# Nanobody substitutions against a Clostridium zinc-dependent phospholipase C family protein

Target sequence: MIPGTHLIISKIINEYIFKTTNFKLDYSSFAYGNIRPDIDKRYIKLQHTYEESINNIISYSYKLMKAKLSLKDFSEGLGVICHFICDYFCLQHSASYWKKNKLEHGLYELELHTKLIKLTGNRTLNIRYKCKKEENIEILIMKLRKSYNDEPVSIMRDITYSIIAGIEVSRIIIYSSKIYEEQLKLLKKR

Starting nanobody, numbered sequentially along the chain: QVQLVESGGGLVQAGDSLRLSCAASGLSFSLYVMGWFRQAPGREREFVASIDLGDSTTYGTDSVKGRFAISRDNAKNTMYLQMNSLKPEDTAVYYCAAEPVVSSPGEYIYWGQGTQVTVSS

The predicted pose of the binder on its target:
């Protein structure tokens, strides 16, 4: 996905997460984390494919859960994880029937971005999804990728699965995090 | 290839019941809202019922809500419309449709070919 697509998706995920968990991310940091893997030399050499990065992303997720972090640092780290998770549900990561060259790849990503702008432009976009009880990120992603690969190639498939996967992974990380645990303790102290 | 195939239509008498089925292939019911629409001759297509992932149901009119019941069987990848106490005004082509859970509501992107329901007096 292009950086502009990641930014739009980051806004959608952030709004849904706040609505469903009452946990408020630092959006500026979360948005930066969603584009950082495309613009930071440290991340340029890590391929954004499932096969190359999934073990690193799982490791980062556990580190993020266990660390005592500021809201800004937690939100940025979650953004980096969401960037890779969303790329796992983009056509450039599957065996493509027509995505064998850079021009076709770029045209598809631009079309996906354009469709996403249309969906968000009238402010009627709604997510009618109830998160599953799955708490294991690797199992969740494996199940979503199985369903994703069984569906025919389409722009709406990529948009739907990338957003839902980003939401589910974010919920799991937030609910298992030290920062969320501390928030609950402060509420009980009252 | 996404395919939605309706079945169970036919000719019945007023007061009879029918059960429509929509068999889906090439999509995951976990990420789609399923719905029924109908179109009578000379009229615009109208919303009949929908069912979401939490099995929450929505109906188009009060007369439909009291007589029609939407359901689904995820194991069979099939949606149903139970139609009871049928009236001549229920005569229409009935369509099943699917929209992604991430969409503007009412933007169904997959449609079946339709099944004819005819209710005689």
């Amino acid at each position: 996905m292009i950086p502009g697509t990641h930014l739009i998706i980051s806004k959608i995920i952030n709004e849904y997460i706040f609505k469903t968990t009452n946990f408020k991310l630092d959006y500026s940091s979360f948005a930066y984390g969603n584009i950082r893997p495309d613009i930071d030399k440290r991340y340029i050499k890590l391929q954004h494919t499932y096969e190359e990065s999934i073990n690193n992303i799982i490791s980062y997720s556990y580190k993020l859960m266990k660390a005592k972090l500021s809201l800004k640092d937690f939100s940025e780290g979650l953004g980096v994880i969401c960037h890779f998770i969303c790329d796992y549900f983009c056509l450039q990561h599957s065996a493509s029937y027509w995505k064998k060259n850079k021009l076709e790849h770029g045209l598809y990503e631009l079309e996906l971005h354009t469709k996403l702008i249309k969906l968000t432009g009238n402010r009627t976009l709604n997510i009618r999804y109830k998160c599953k009880k799955e708490e294991n990120i690797e199992i969740l992603i494996m199940k979503l990728r199985k369903s994703y690969n069984d569906e025919p190639v389409s722009i709406m498939r990529d948009i739907t699965y990338s957003i839902i996967a980003g939401i589910e992974v974010s919920r799991i990380i937030i609910y298992s995090s030290k920062i969320y645990e501390e928030q609950l303790k402060l509420l009980k102290k009252r | 290839q996404v395919q939605l195939v309706e079945s169970g239509g036919g000719l019945v008498q007023a007061g009879d019941s029918l059960r429509l089925s929509c068999a889906a292939s090439g999509l995951s019911f976990s990420l789609y809202v399923m719905g029924w629409f109908r179109q009578a001759p000379g009229r615009e297509r109208e919303f009949v019922a929908s069912i979401d992932l939490g099995d929450s149901t929505t109906y188009g009119t009060d007369s439909v809500k009291g007589r029609f019941a939407i359901s689904r069987d995820n194991a069979k990848n099939t949606m149903y419309l139970q139609m009871n106490s049928l009236k001549p005004e229920d005569t229409a082509v009935y369509y099943c449709a699917a929209e992604p859970v991430v969409s503007s509501p009412g933007e169904y992107i997959y449609w079946g070919q339709g099944t004819q329901v005819t209710v005689s007096s």

Every structure here, and every gain, loss or lack of change, is a computed estimate rather than a measurement.

## Candidate 1: P100H

Problem: The starting nanobody is the parent, the design to beat. Its CDR3 residue P100 rests against target M156. What does histidine do here?

Solution: The candidate ranks far worse and cannot be placed reliably on the target. Proline may hold the loop in a shape that the larger, more flexible histidine cannot maintain.

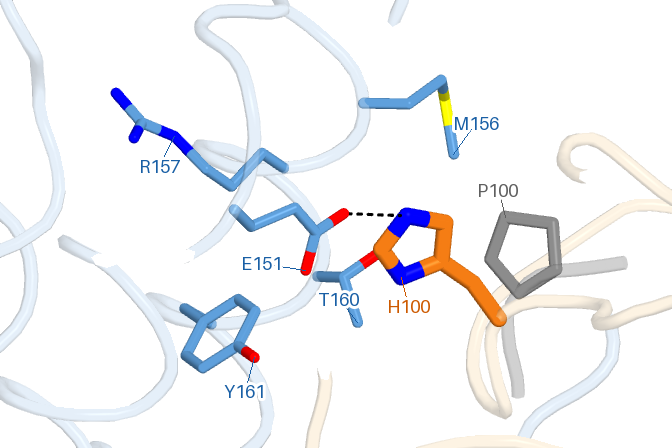
P100H near target E151, M156, T160 and Y161, with the old side chain gray, the new one orange and target residues blue. In every panel, a dashed line is a polar contact in that particular model; a bond that most other predictions lack is treated as absent in the text.

## Candidate 2: L31I

Problem: Binder L31, in CDR1, nestles against target Y129, T160, Y161 and I164. Can its isomer isoleucine stand in?

Solution: Predicted binding is greatly reduced, and the binding mode is uncertain. Isoleucine is similarly hydrophobic but branches closer to the backbone, so shape probably matters at this patch.

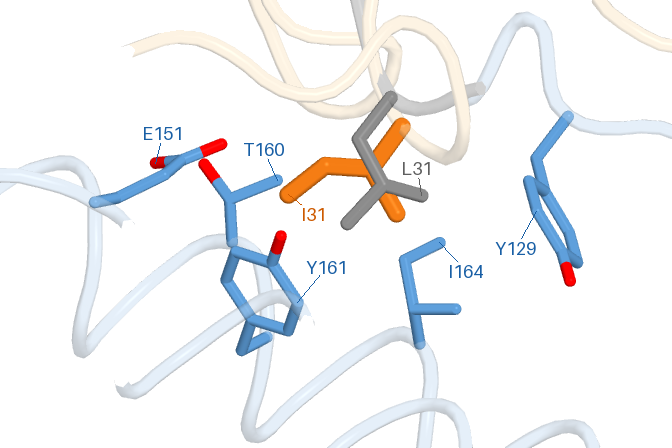
L31I with target Y129, T160, Y161 and I164.

## Candidate 3: L31V

Problem: How does the smaller valine fare in place of binder L31, against the same target patch?

Solution: It ranks worse, though less severely than isoleucine, again without a dependable pose. Both replacements branch at the beta carbon, which suggests that the patch suits leucine's more distant fork.

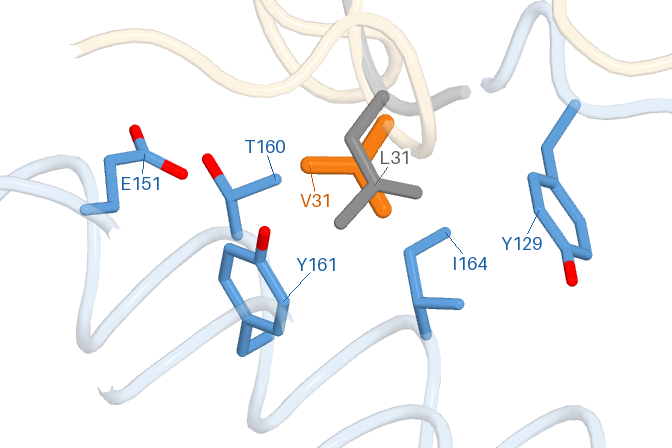
L31V with target Y129, T160, Y161 and I164.

## Candidate 4: V101S

Problem: Binder V101, in CDR3, forms a backbone-to-backbone hydrogen bond with target R128 and lies against R128, Y129 and I164. What follows from a change to serine?

Solution: The substitution is computed to be strongly unfavorable, and no trustworthy complex emerges. A small polar side chain probably cannot reproduce valine's close hydrophobic fit.

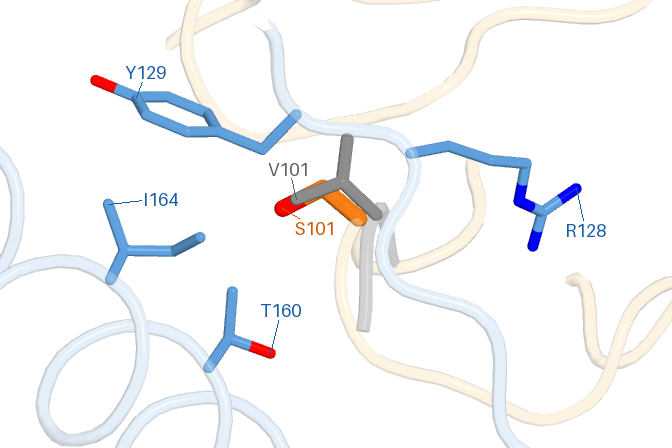
V101S with target R128, Y129, T160 and I164.

## Candidate 5: Y32P

Problem: Binder Y32, in CDR1, leans on target E151 and hydrogen-bonds to it. What is the effect of proline?

Solution: It is predicted to be very harmful, leaving the pose unresolved. Proline has neither the aromatic ring nor the hydroxyl, and it may also distort the loop.

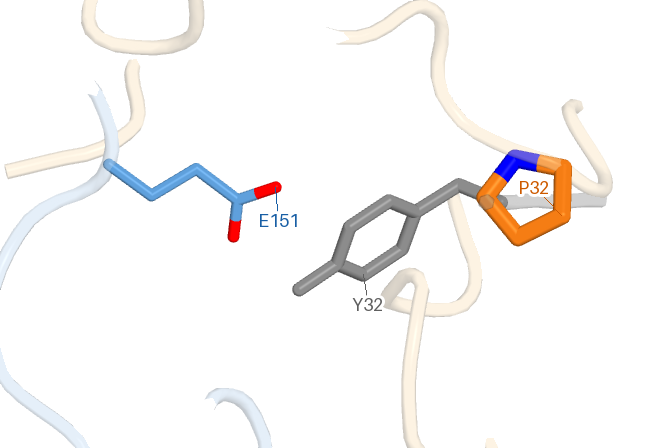
Y32P laid onto the parent's pose, beside target E151.

## Candidate 6: S104A

Problem: Binder S104, in CDR3, hydrogen-bonds to target T124. What happens when alanine removes its hydroxyl?

Solution: Predicted binding is essentially unchanged, and the parent stays. Alanine only grazes target L119, T124 and R128. The lost bond seems to contribute little, perhaps because water can satisfy the same polar groups.

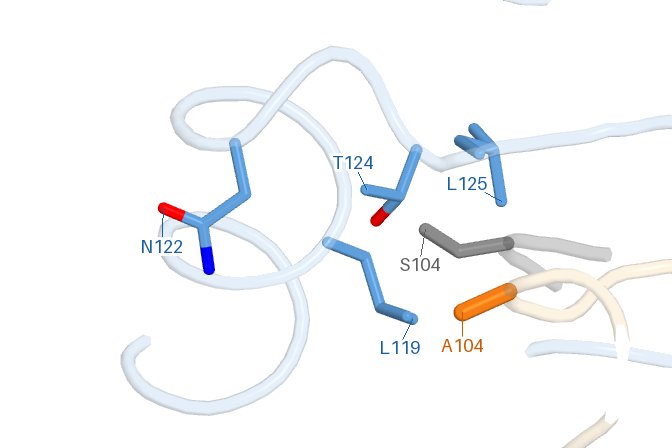
S104A with target L119, N122, T124 and L125.

## Candidate 7: P105S

Problem: Binder P105, in CDR3, sits against target N126 and R128. How does serine compare?

Solution: The candidate ranks worse. Serine merely brushes those residues, and the backbone hydrogen bond from binder S28 to target E151 also disappears. The proline ring likely supplies both contact surface and loop rigidity.

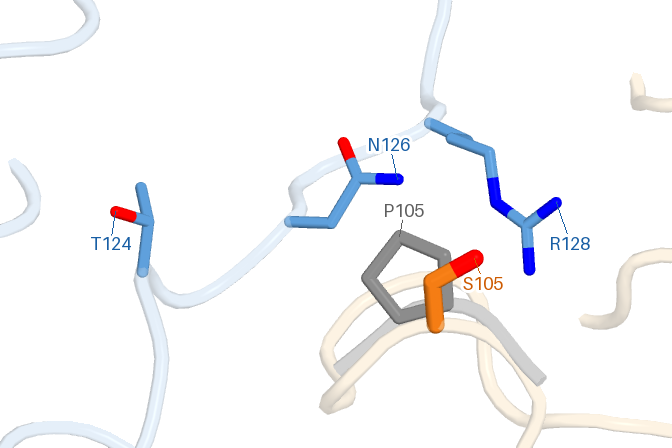
P105S with target T124, N126 and R128.

## Candidate 8: P100S

Problem: Binder P100 touches target M156. What does a small residue, serine, do in its place?

Solution: Predicted binding is sharply reduced, with no reliable placement. Since histidine fares similarly, the likely cause is the loss of proline's backbone constraint or nonpolar ring, rather than the replacement's size.

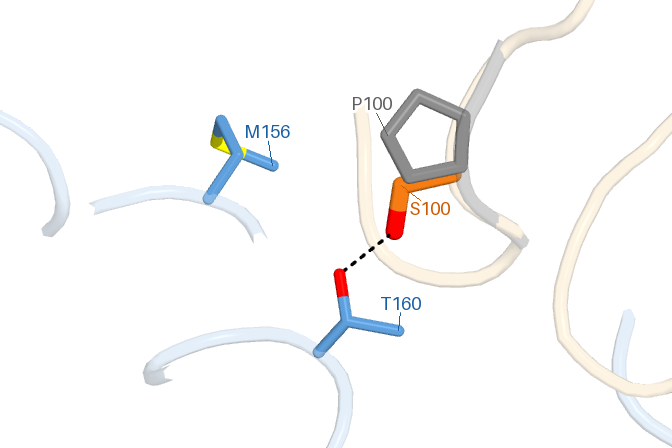
P100S with target M156 and T160.

## Candidate 9: V101W

Problem: Tryptophan offers much more hydrophobic surface than binder V101. How does it fare against target R128, Y129 and I164?

Solution: It ranks far worse, and its position on the target is uncertain. Together with serine, this suggests a site that needs a side chain both nonpolar and compact.

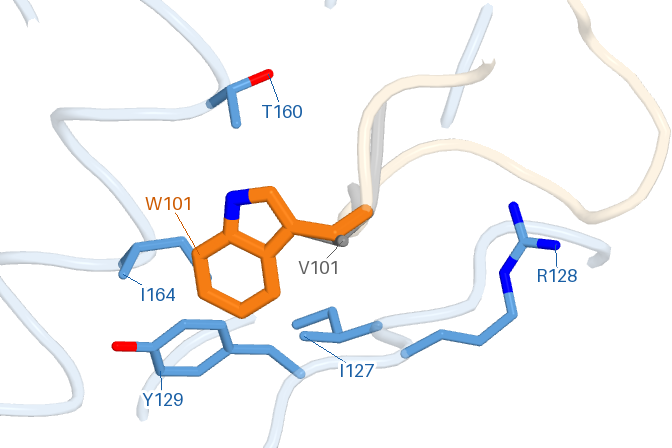
V101W laid onto the parent's pose, with target I127, R128, Y129, T160 and I164.

## Candidate 10: V102G

Problem: Binder V102, in CDR3, tucks among target I127, T160, I163 and I164. What if glycine takes its place?

Solution: The change is computed to be highly unfavorable and yields no credible pose. Removing the side chain probably leaves this hydrophobic pocket empty and loosens the loop.

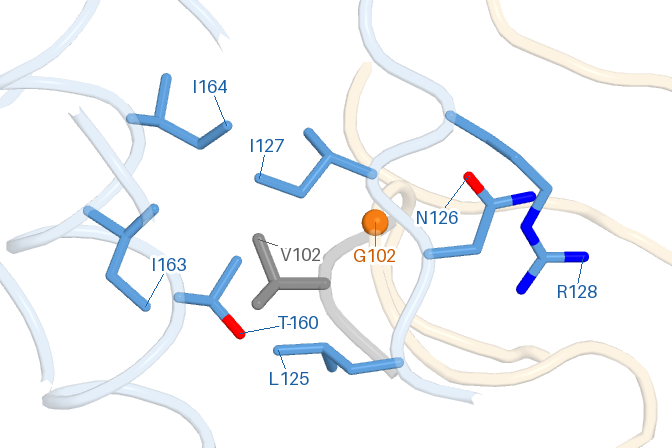
V102G laid onto the parent's pose, with target I127, T160, I163 and I164.

## Candidate 11: Y110F

Problem: Binder Y110, in CDR3, makes only glancing contact with target S154. What comes of removing its hydroxyl with phenylalanine?

Solution: The substitution is predicted to be harmful, and the pose becomes doubtful. The parent's faint contact does not explain this result.

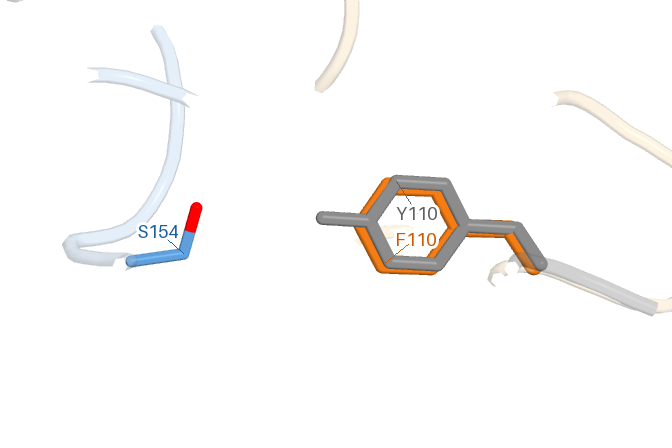
Y110F beside target S154.

## Candidate 12: S28G

Problem: Binder S28, in CDR1, hydrogen-bonds through its backbone to target E151. What does glycine do here?

Solution: Predicted binding is greatly improved, and this candidate becomes the parent. The backbone of G28 bonds to target Y161 instead. Binder S30 gains a hydrogen bond to target K132, and binder Y110 gains one to target E151. Replacing serine appears to let CDR1 settle differently, and the benefit may be spread across these contacts.

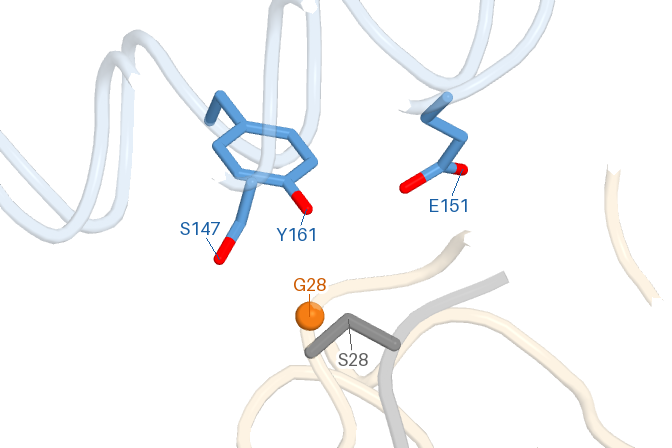
S28G with target S147, E151 and Y161.

## Candidate 13: S103R

Problem: Binder S103, in CDR3, makes a backbone-to-backbone hydrogen bond with target N126 and also hydrogen-bonds to target R128. How does arginine fare?

Solution: It ranks far worse than the S28G parent. The N126 bond survives, but the R128 bond is lost and the nanobody shifts. Binder G28 lets go of target Y161, and binder S30 trades target K132 for E151 and Y161. A long, positive side chain beside target R128 plausibly causes crowding and repulsion.

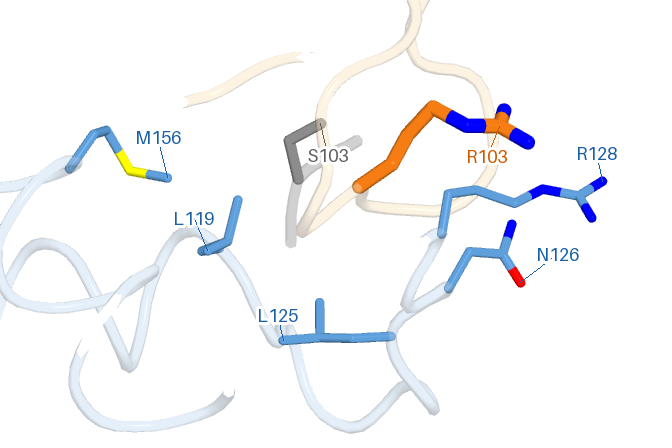
S103R with target L119, L125, N126, R128 and M156.

## Candidate 14: L53N

Problem: Binder L53, in CDR2, lies against target Y129. What is the result of swapping it for the polar asparagine?

Solution: The substitution is computed to be favorable, so the parent now carries S28G and L53N. Asparagine keeps the Y129 contact, adds contact with target K130 and hydrogen-bonds to the K130 backbone. Its amide probably helps by pairing with a backbone group that leucine's side chain cannot satisfy.

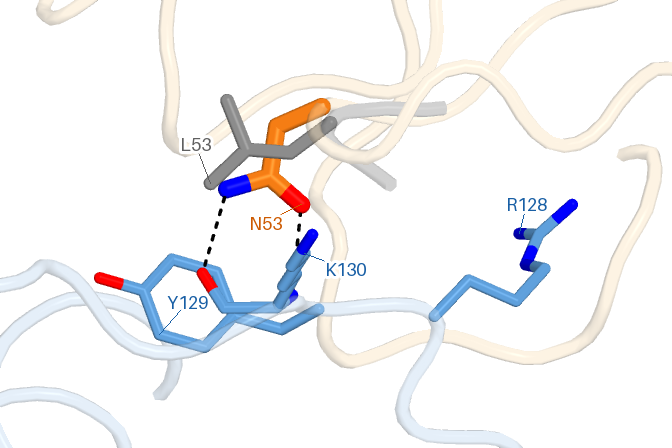
L53N with target R128, Y129 and K130.

## Candidate 15: Y32R

Problem: Binder Y32 rests on and hydrogen-bonds to the acidic target E151. What does a positively charged arginine do there?

Solution: Predicted binding is much reduced, although R32 forms a salt bridge with E151. The ring's packing is gone, and CDR1 contacts rearrange: binder G28 switches from target Y161 to E151, and binder L31 exchanges target T160 for Y129. Like proline, arginine may lack the flat aromatic shape that seats this loop.

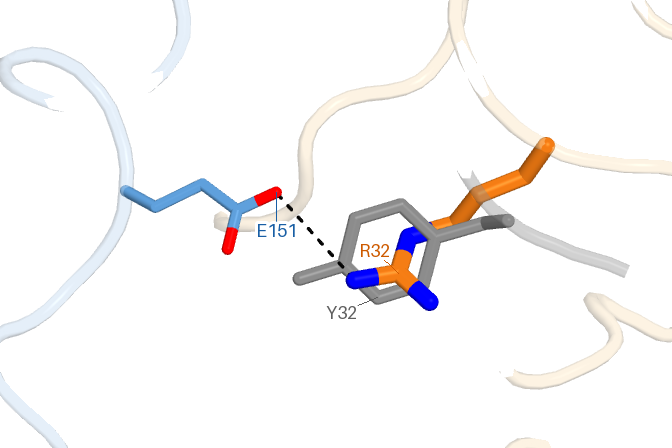
Y32R beside target E151.

## Candidate 16: V101F

Problem: Binder V101 touches target R128, Y129 and I164 and shares a backbone bond with R128. How does phenylalanine compare?

Solution: The candidate ranks far worse. F101 still meets R128 and Y129 but loses I164 and the backbone bond. Binder V102 also loses target I164, and binder S103 loses its backbone bond to target N126. A new salt bridge from binder D52 to target K130 does not compensate. The ring likely pries CDR3 away from a site that fits valine.

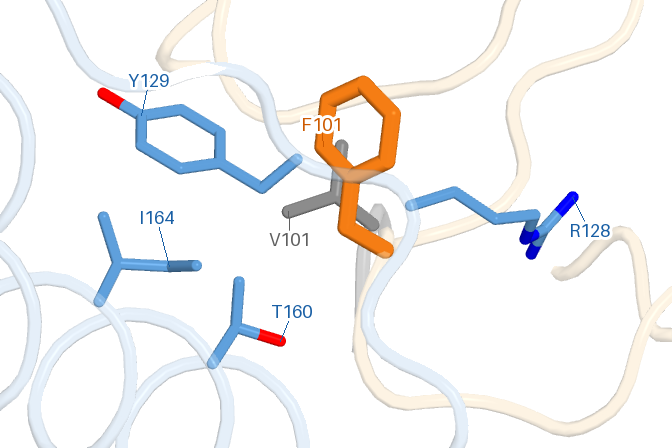
V101F with target R128, Y129, T160 and I164.

## Candidate 17: G54L

Problem: Binder G54, in CDR2, just skims target K130. What does adding a leucine side chain do?

Solution: It is predicted to be harmful. L54 presses against K130, but binder N53 stops doing so. Leucine may simply displace its neighbor's contact, or the turn may need glycine's backbone freedom.

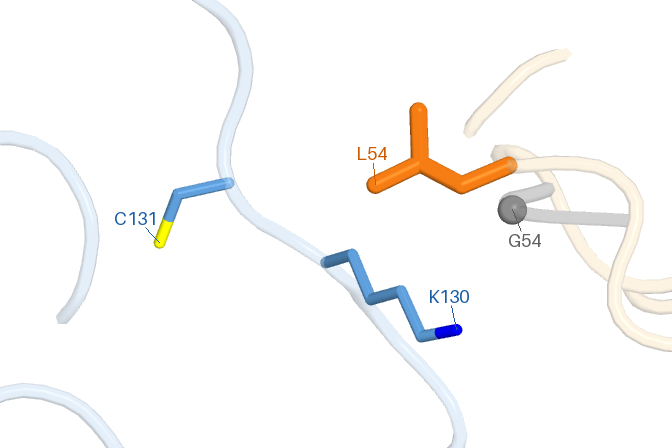
G54L with target K130 and C131.

## Candidate 18: G28E

Problem: Binder G28 hydrogen-bonds through its backbone to target Y161. What happens with glutamate here?

Solution: Predicted binding is about unchanged, so the parent stays. E28 keeps that bond, lies against Y161 and hydrogen-bonds to target S147. Elsewhere, binder L31 trades target L144 for Y129, while binder S103 loses its backbone bond to target N126 and now bonds to R128 through backbone. Gains and losses may cancel. Because glutamate performs like glycine, the advantage over serine probably reflects their shared Y161 bond more than small size.

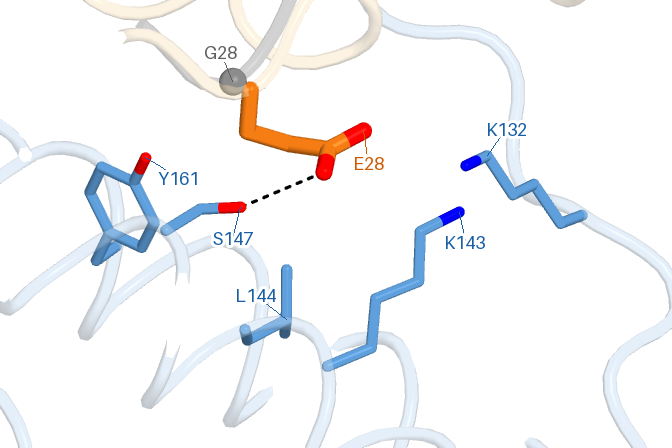
G28E with target K132, K143, L144, S147 and Y161.

## The resulting design

The best design carries S28G and L53N. It ranks far better than the starting nanobody, and its interface is predicted with confidence.

Final sequence: QVQLVESGGGLVQAGDSLRLSCAASGLGFSLYVMGWFRQAPGREREFVASIDNGDSTTYGTDSVKGRFAISRDNAKNTMYLQMNSLKPEDTAVYYCAAEPVVSSPGEYIYWGQGTQVTVSS

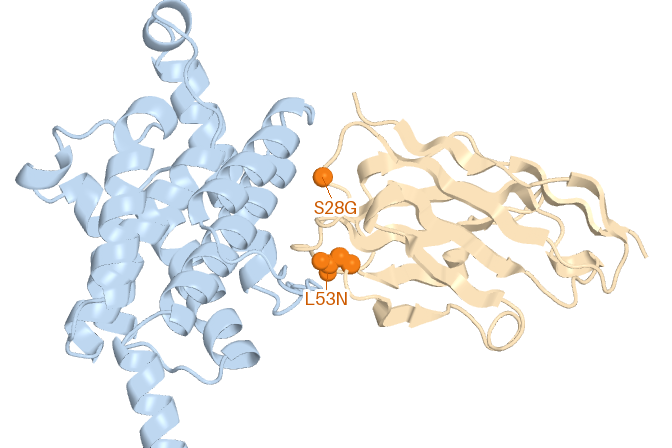
The whole final complex, with the target pale blue, the binder pale orange and the side chains that differ from the start as orange spheres.

## What this target wants from a binder

The predictions favor closely fitted hydrophobic side chains on the target surface around Y129, T160, Y161, I163 and I164. On the binder, that means leucine at 31 and valine at 101 and 102. They also favor prolines at binder 100 and 105, and a small serine at 103, in a CDR3 whose backbone pairs with target N126 and R128.

Around this core, the favored binder has tyrosines at 32 and 110 bonding to target E151, asparagine at 53 reaching the target K130 backbone, and glycine at 54. At binder 28, glycine or glutamate supports a backbone bond to target Y161, while 104 accepts serine or alanine.

The computed results argue against beta branching at binder 31, aromatic bulk or serine at 101, emptying position 102, replacing either CDR3 proline, and arginine at 32 or 103. A new salt bridge or extra hydrophobic contact is not expected to help when it costs the existing fit.